# Mutating a minibinder against a molybdate transport regulator

The target is the molybdate transport system regulatory protein from Alphaproteobacteria.

Target sequence: MANSKTAAAPHSAAASPARGVTRLTHNPEGPAGRLTIRVDLGQQGALGPGKIRLMELINETGSISAAGRAMEMSYRRAWLLIDSLNHAFRAPLVATQHGGSRGGGAVLTPLGQDIVARYRRLERAAHTAVADDLDALAEAVATG

Starting binder sequence: LKARIRSFLKKQGISPKVAERFLAFFDKHPASASGKVSQEELEFILDEFFDKNKITAAEMMEDQ

This is the structural model for those sequences.
């Protein structure tokens, strides 16, 4: 629960990412052959599409609560995930805004913006590099 | 109103101890003056509460 006043918005969860985040990003109705990338951060956990999407939504909505709701995630869970992210790197990724027009809020720090951008770049690069294999896997999936 | 807010906080995974601190904060918040508050307003006030009251990860990880 890390709306840290020193430099950081709420910290991400101290616990391991829960399956709930995976559930929110997994779309069984989507096309086969979707690539999901998890970047291990050693002792600090992992970075995957769920955490990245949460950060993007915080930056778009200005609110951890609103971002969590958009992902069908409780505030506690979203807050703990952000707390973990803010401890996982050398500087916070999400910062609180004091005195905003709505009384509070959250935004990505410059490091947070950089991490999101790098993850999305790596995701796109990986997809491009293996597109033929993904297409072949998707063609091989059982039809219904 | 307070029963609705407690229900909202429970759905958000917030323990009763932290919830009572939120209710005290909300009673002093300008938004409480109207006697009405939307879910969206509660969400922003919740963000503000956690920020201003320095709620810790340990407090959030305590049992409900």
């Amino acid at each position: 629960m890390a709306n840290s006043k020193t430099a950081a918005a709420p910290h991400s969860a101290a616990a391991s990412p829960a399956r709930g985040v995976t559930r929110l990003t997994h779309n069984p109705e989507g096309p086969a052959g979707r690539l999901t990338i998890r970047v291990d951060l050693g002792q600090q956990g992992a970075l995957g599409p769920g955490k990245i999407r949460l950060m993007e939504l915080i930056n778009e909505t200005g609110s951890i609560s609103a971002a969590g709701r958009a992902m069908e995630m409780s505030y506690r869970r979203a807050w703990l995930l952000i707390d973990s992210l803010n401890h996982a790197f050398r500087a916070p990724l999400v910062a609180t805004q004091h005195g905003g027009s709505r009384g509070g809020g959250a935004v990505l720090t410059p490091l947070g913006q950089d991490i999101v951008a790098r993850y999305r770049r790596l995701e796109r690069a990986a997809h491009t590099a293996v597109a033929d294999d993904l297409d072949a896997l998707a063609e091989a999936v059982a039809t219904g | 109103l307070k029963a609705r807010i407690r229900s909202f906080l429970k759905k958000q995974g917030i323990s009763p101890k932290v919830a009572e601190r939120f209710l005290a904060f909300f009673d002093k918040h300008p938004a409480s003056a109207s006697g009405k508050v939307s879910q969206e307003e509660l969400e922003f006030i919740l963000d503000e509460f956690f920020d201003k009251n320095k709620i810790t990860a340990a407090e959030m990880m305590e049992d409900q």

All structures and outcomes here come from computational prediction, and none is measured in an experiment.

## Around target residues S74 to L80

The first mutant, G13E, comes out ahead of the starting design in the prediction. In a binder loop, G13 only grazes target R76, whereas E13 hydrogen-bonds to target S74 and rests against both S74 and R76. Binder F44 also picks up contact with target G105. Glutamate probably helps by reaching a hydroxyl that glycine cannot, while bringing negative charge near an arginine. This mutant becomes the running best.

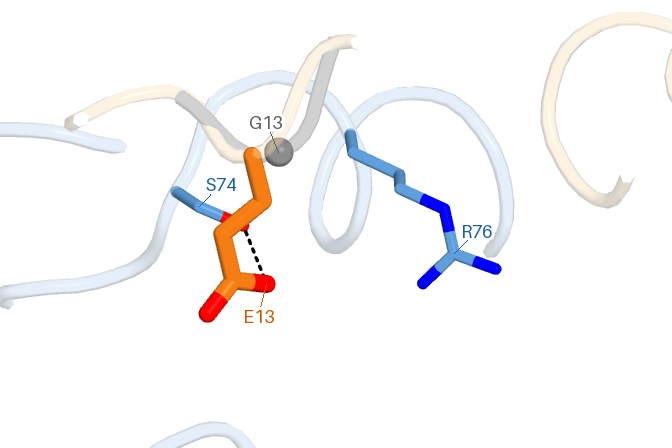
G13E is shown with target S74 and R76, with the old side chain in gray, the new one in orange and target residues in blue. Here and below, any dashes link polar atoms that lie close in one sampled model; the text goes by what most predictions agree on, which may be fewer bonds.

With V18I+I55F, predicted binding is improved, and both mutations are carried forward. Position 18, in binder helix 2, has no lasting target contact as either residue, and loop position 55 just brushes target W79 before and after. The backbone of binder M61 gains a hydrogen bond to target R76, while binder F44 leaves target G105 and binder D47 loses hydrogen bonds to target Y75 and the I64 backbone. These contacts do not clearly explain the gain, and neither mutation can be credited alone.

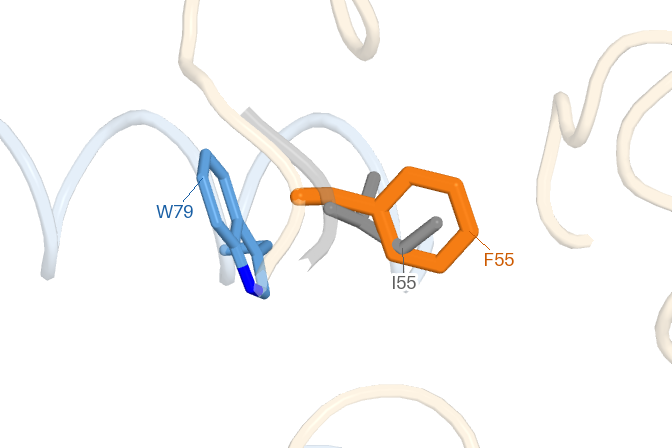
I55F is shown beside target W79.

K11L leaves predicted binding essentially unchanged, so the running best keeps K11. Lysine and leucine both sit at the edge of contact with target S74, which suggests that the charge at this helix 1 position matters little.

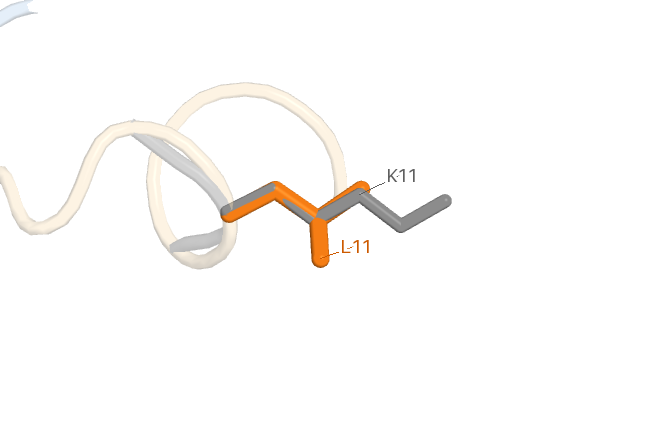
K11L is shown with no target residue near enough to draw.

M60V comes out about level with the running best and is not kept. In binder helix 5, M60 lies against target R76, W79 and L80, and its backbone hydrogen-bonds to R76. The shorter valine gives up the R76 packing but retains the rest. Binder F50 and F55 gain contact with target W79, and binder D51 with target H98, which may offset the loss.

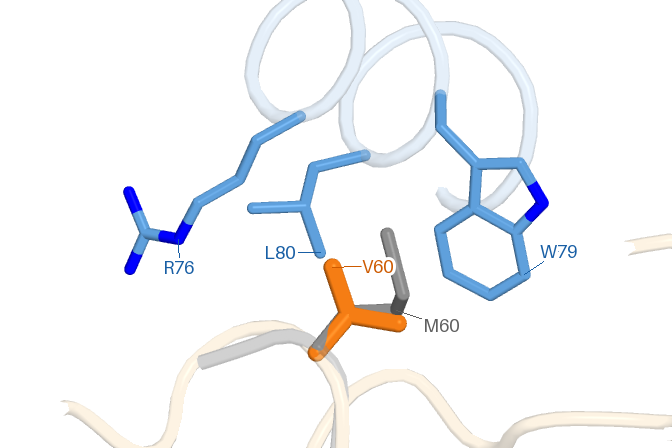
M60V is shown with target R76, W79 and L80.

## The target's S63 and S65 and the surrounding contacts

E13Y+D47N falls far behind in the prediction and is dropped. Binder Y13 still touches target S74 and R76 but loses the S74 hydrogen bond. In binder helix 4, N47 keeps aspartate's hydrogen bonds to target S63 and S65, yet loses the packing against them and the bond to the S65 backbone. Binder F50 gains contact with target W79. Each mutation removes a negative charge and a hydrogen bond, so either or both could be responsible.

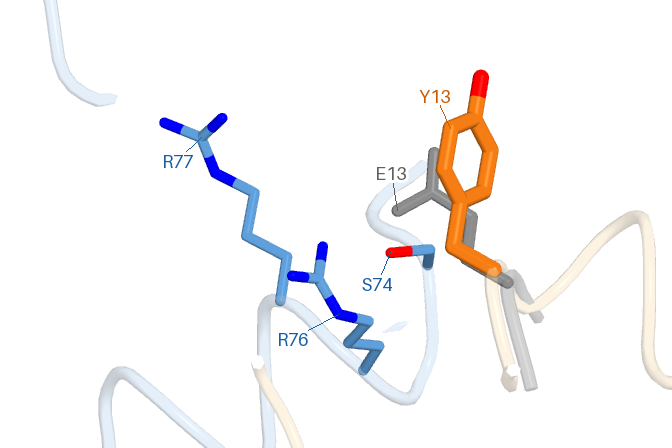
E13Y is shown with target S74, R76 and R77.

For F50Y+D51S, both in helix 4, predicted binding is reduced, and the running best stands. Y50 leans on target Y75 as F50 does. S51 preserves the hydrogen bonds to target T96 and H98, with its packing moving from T96 to H98. The cost may lie further along the helix: binder D47 and the E43 backbone each lose a hydrogen bond to target S65, although E43 newly touches target A66 and binder F44 meets target G62 and G104.

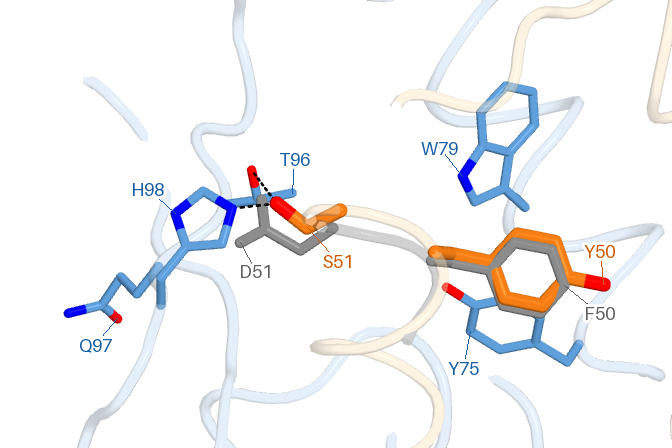
F50Y+D51S is shown with target Y75, W79, T96, Q97 and H98.

E43R+F50P sharply reduces predicted binding and is set aside. In the running best, E43 of helix 4 forms a salt bridge with target R69 and a backbone hydrogen bond to target S65, while F50 lies against target Y75. The mutant cannot be placed reliably, so its contacts are unknown. Arginine could repel R69, and proline could distort the helix while removing an aromatic contact, but the pair does not separate these effects.

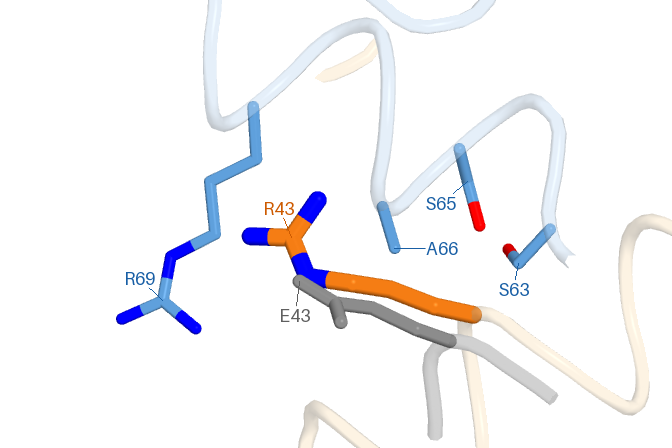
E43R is shown with target S63, S65, A66 and R69.

D47Y+M60F also comes out far behind in the prediction and is not adopted. No trustworthy arrangement of the complex emerges. Tyrosine may be too bulky to replace D47 against target S63 and S65, and a rigid phenylalanine may fit target R76, W79 and L80 less readily than flexible methionine.

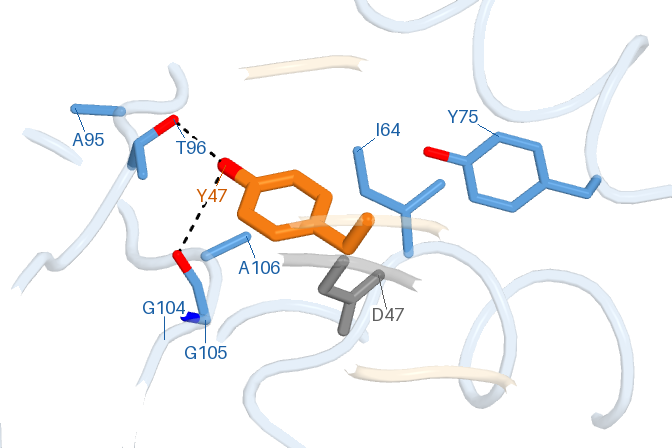
D47Y is shown with target I64, Y75, A95, T96, G104, G105 and A106.

With D47L alone, predicted binding is reduced, so D47 stays. The leucine side chain cannot hydrogen-bond to target S63 or S65 and settles against target I64, G105 and A106 instead. Binder F50 and F55 gain contact with target W79. This single mutation suggests that the added nonpolar packing does not repay the loss of aspartate's polar network.

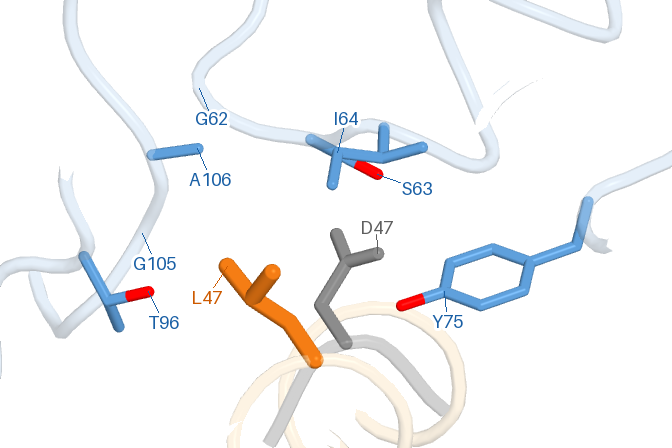
D47L is shown with target G62, S63, I64, Y75, T96, G105 and A106.

## The target helix from Y75 to D83 and its neighbours

I14L makes no appreciable difference to predicted binding, and I14 is retained. This binder loop residue trades a glancing contact with target Y75 for packing against target R76. The two similar nonpolar side chains appear interchangeable here.

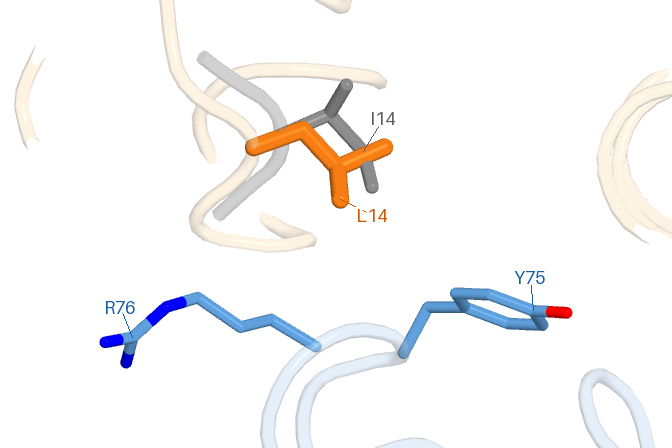
I14L is shown with target Y75 and R76.

D51A+A57N comes out ahead in the prediction and becomes the running best. A51 gives up aspartate's hydrogen bonds to target T96 and H98 and only skims that stretch. In binder helix 5, A57 scarcely reaches target W79, L80 and D83, whereas N57 hydrogen-bonds to D83. An amide is a natural donor to a carboxylate, so the new bond plausibly helps, though neither mutation is tested alone. The bonds at position 51 appear dispensable, at least in this pairing.

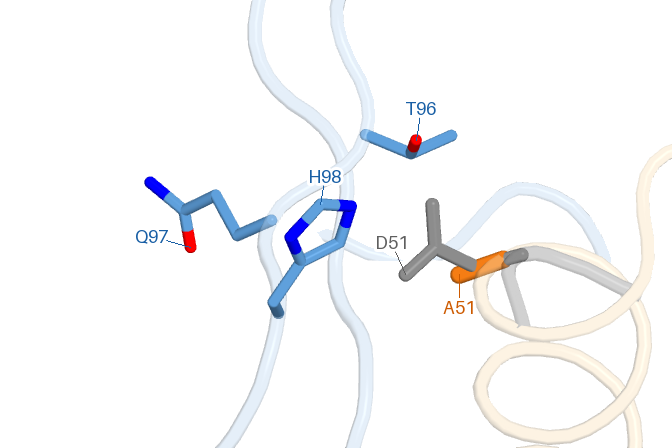
D51A is shown with target T96, Q97 and H98.

Predicted binding is greatly reduced for Q12L+F50L, which is discarded. Q12, in binder helix 1, rests on target Y75 and hydrogen-bonds to its backbone, while its own backbone bonds to that of target R76. Binder F50 also contacts Y75. The mutant's placement is too uncertain to read, but leucine offers neither glutamine's amide nor phenylalanine's ring, so the hold on Y75 may suffer from both helices.

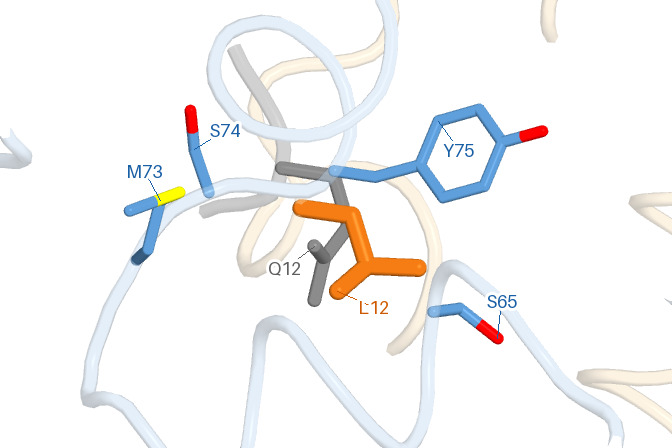
Q12L is shown with target S65, M73, S74 and Y75.

M60L lands behind the running best in the prediction, so methionine remains. Leucine keeps the backbone hydrogen bond to target R76 and the contact with W79, but no longer packs against R76 or L80. Target R76 also loses its hydrogen bond with the binder's M61 backbone and its salt bridge with binder D63. Valine, which is tolerated in an earlier background, retains L80, so the cost probably comes from losing L80 or those neighbouring bonds rather than from a shorter side chain as such.

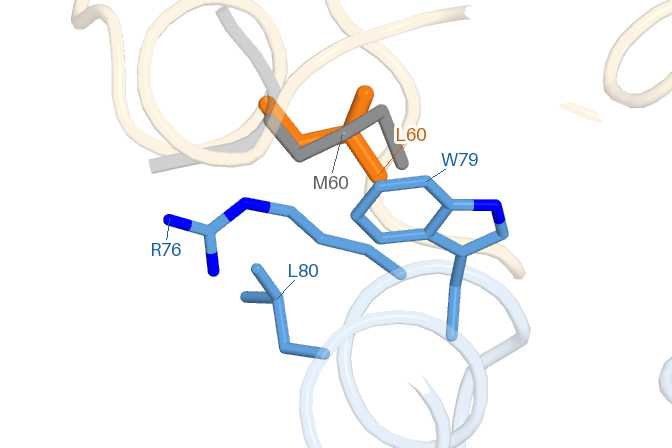
M60L is shown with target R76, W79 and L80.

L46W+N57R reduces predicted binding and is not carried forward. W46, in binder helix 4, contacts target Y75 as leucine does. R57 replaces asparagine's hydrogen bond to target D83 with a salt bridge, touches target L80, and hydrogen-bonds to the L80 backbone and to target S84. However, binder M60 exchanges target L80 for Y75, and binder D47 and the E43 backbone each lose a hydrogen bond to target S65. The larger side chains may shift the binder, so that local gains cost contacts elsewhere.

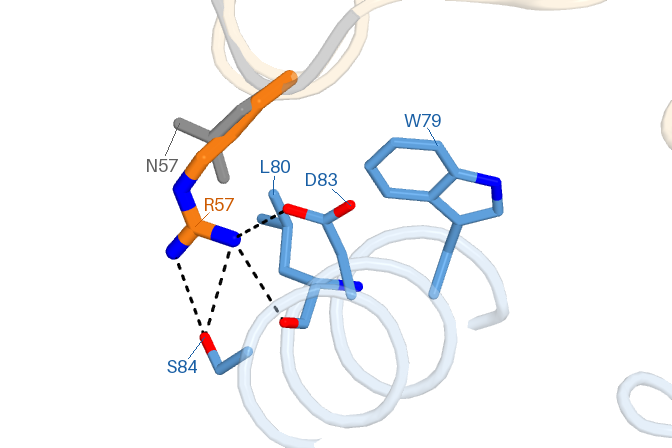
N57R is shown with target W79, L80, D83 and S84.

E13W+D47S comes out far behind in the prediction, leaving the running best in place. The mutant has no dependable position on the target. Tryptophan presumably cannot reproduce the bond from binder E13 to target S74, and serine may be too short to engage target S63 and S65 as D47 does. As with E13Y+D47N, both negative charges go at once, and their contributions cannot be separated.

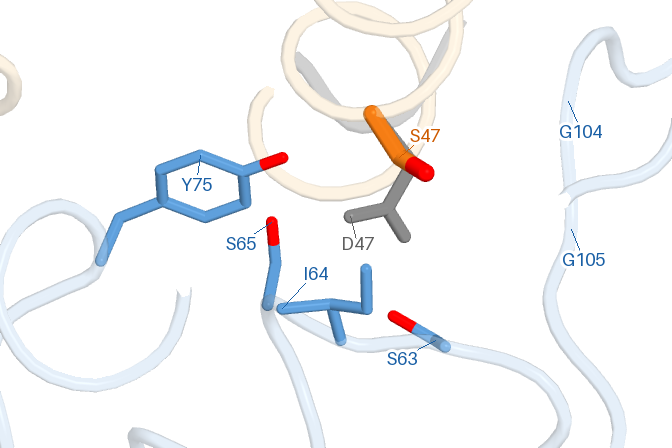
D47S is shown with target S63, I64, S65, Y75, G104 and G105, with the mutant laid onto the earlier design's pose.

With Q12F+M61E, predicted binding drops steeply, and neither mutation is kept. The modelled complex is too uncertain to supply new contacts. Phenylalanine lacks the amide that Q12 presents to the target's Y75 backbone. At position 61 in binder helix 5, glutamate puts a charge where methionine lies against nonpolar target L80. Either mismatch could contribute.

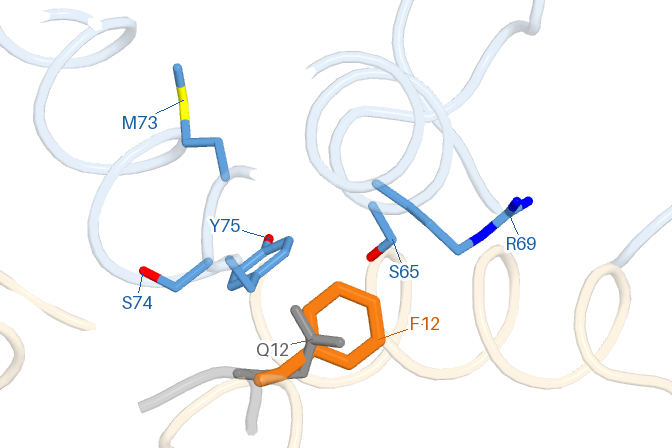
Q12F is shown with target S65, R69, M73, S74 and Y75.

## The whole interface

The best design overall carries G13E+V18I+D51A+I55F+A57N. It comes out far ahead of the start in the prediction, and its interface is modelled with confidence.

Final binder sequence: LKARIRSFLKKQEISPKIAERFLAFFDKHPASASGKVSQEELEFILDEFFAKNKFTNAEMMEDQ

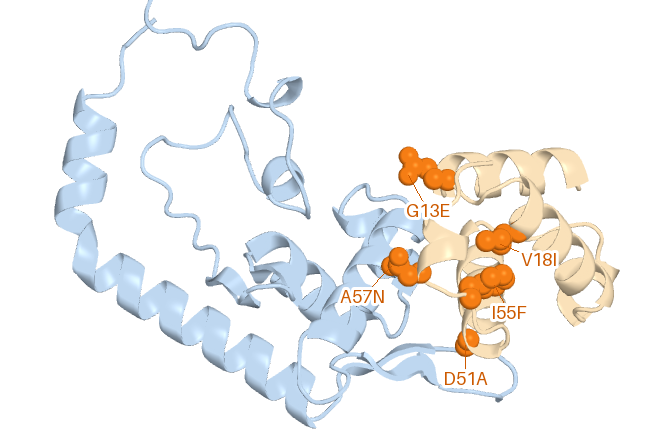
The whole final complex is shown with the target in pale blue, the binder in pale orange and the side chains that differ from the start as orange spheres.

The predictions favor acidic binder residues facing the target's serines and arginines: D47 at S63 and S65, E43 at S65 and R69, E13 at S74 and R76, and D63 at R76. Single mutations support D47 and E13 most directly. Around target Y75, they favor the amide of binder Q12 alongside nonpolar L46 and aromatic F50. Along the rest of that target helix, they favor methionine or valine at binder position 60, nonpolar M61 against target L80, and a modest hydrogen-bond donor, N57, facing target D83. Binder I18 and F55 are favored as a pair for unclear reasons, while positions 11 and 14 tolerate leucine and position 51 accepts alanine alongside N57.

The predictions argue against leucine at binder positions 47 and 60. On the less direct evidence of paired mutations, they also disfavor other replacements for D47, nonpolar residues at 12, aromatics at 13, charge reversal at 43, proline in helix 4, extra bulk at 46 and 57, and a negative charge at 61. Added contacts do not improve predicted binding in any mutant that gives up hydrogen bonds to target S65 or packing against target L80.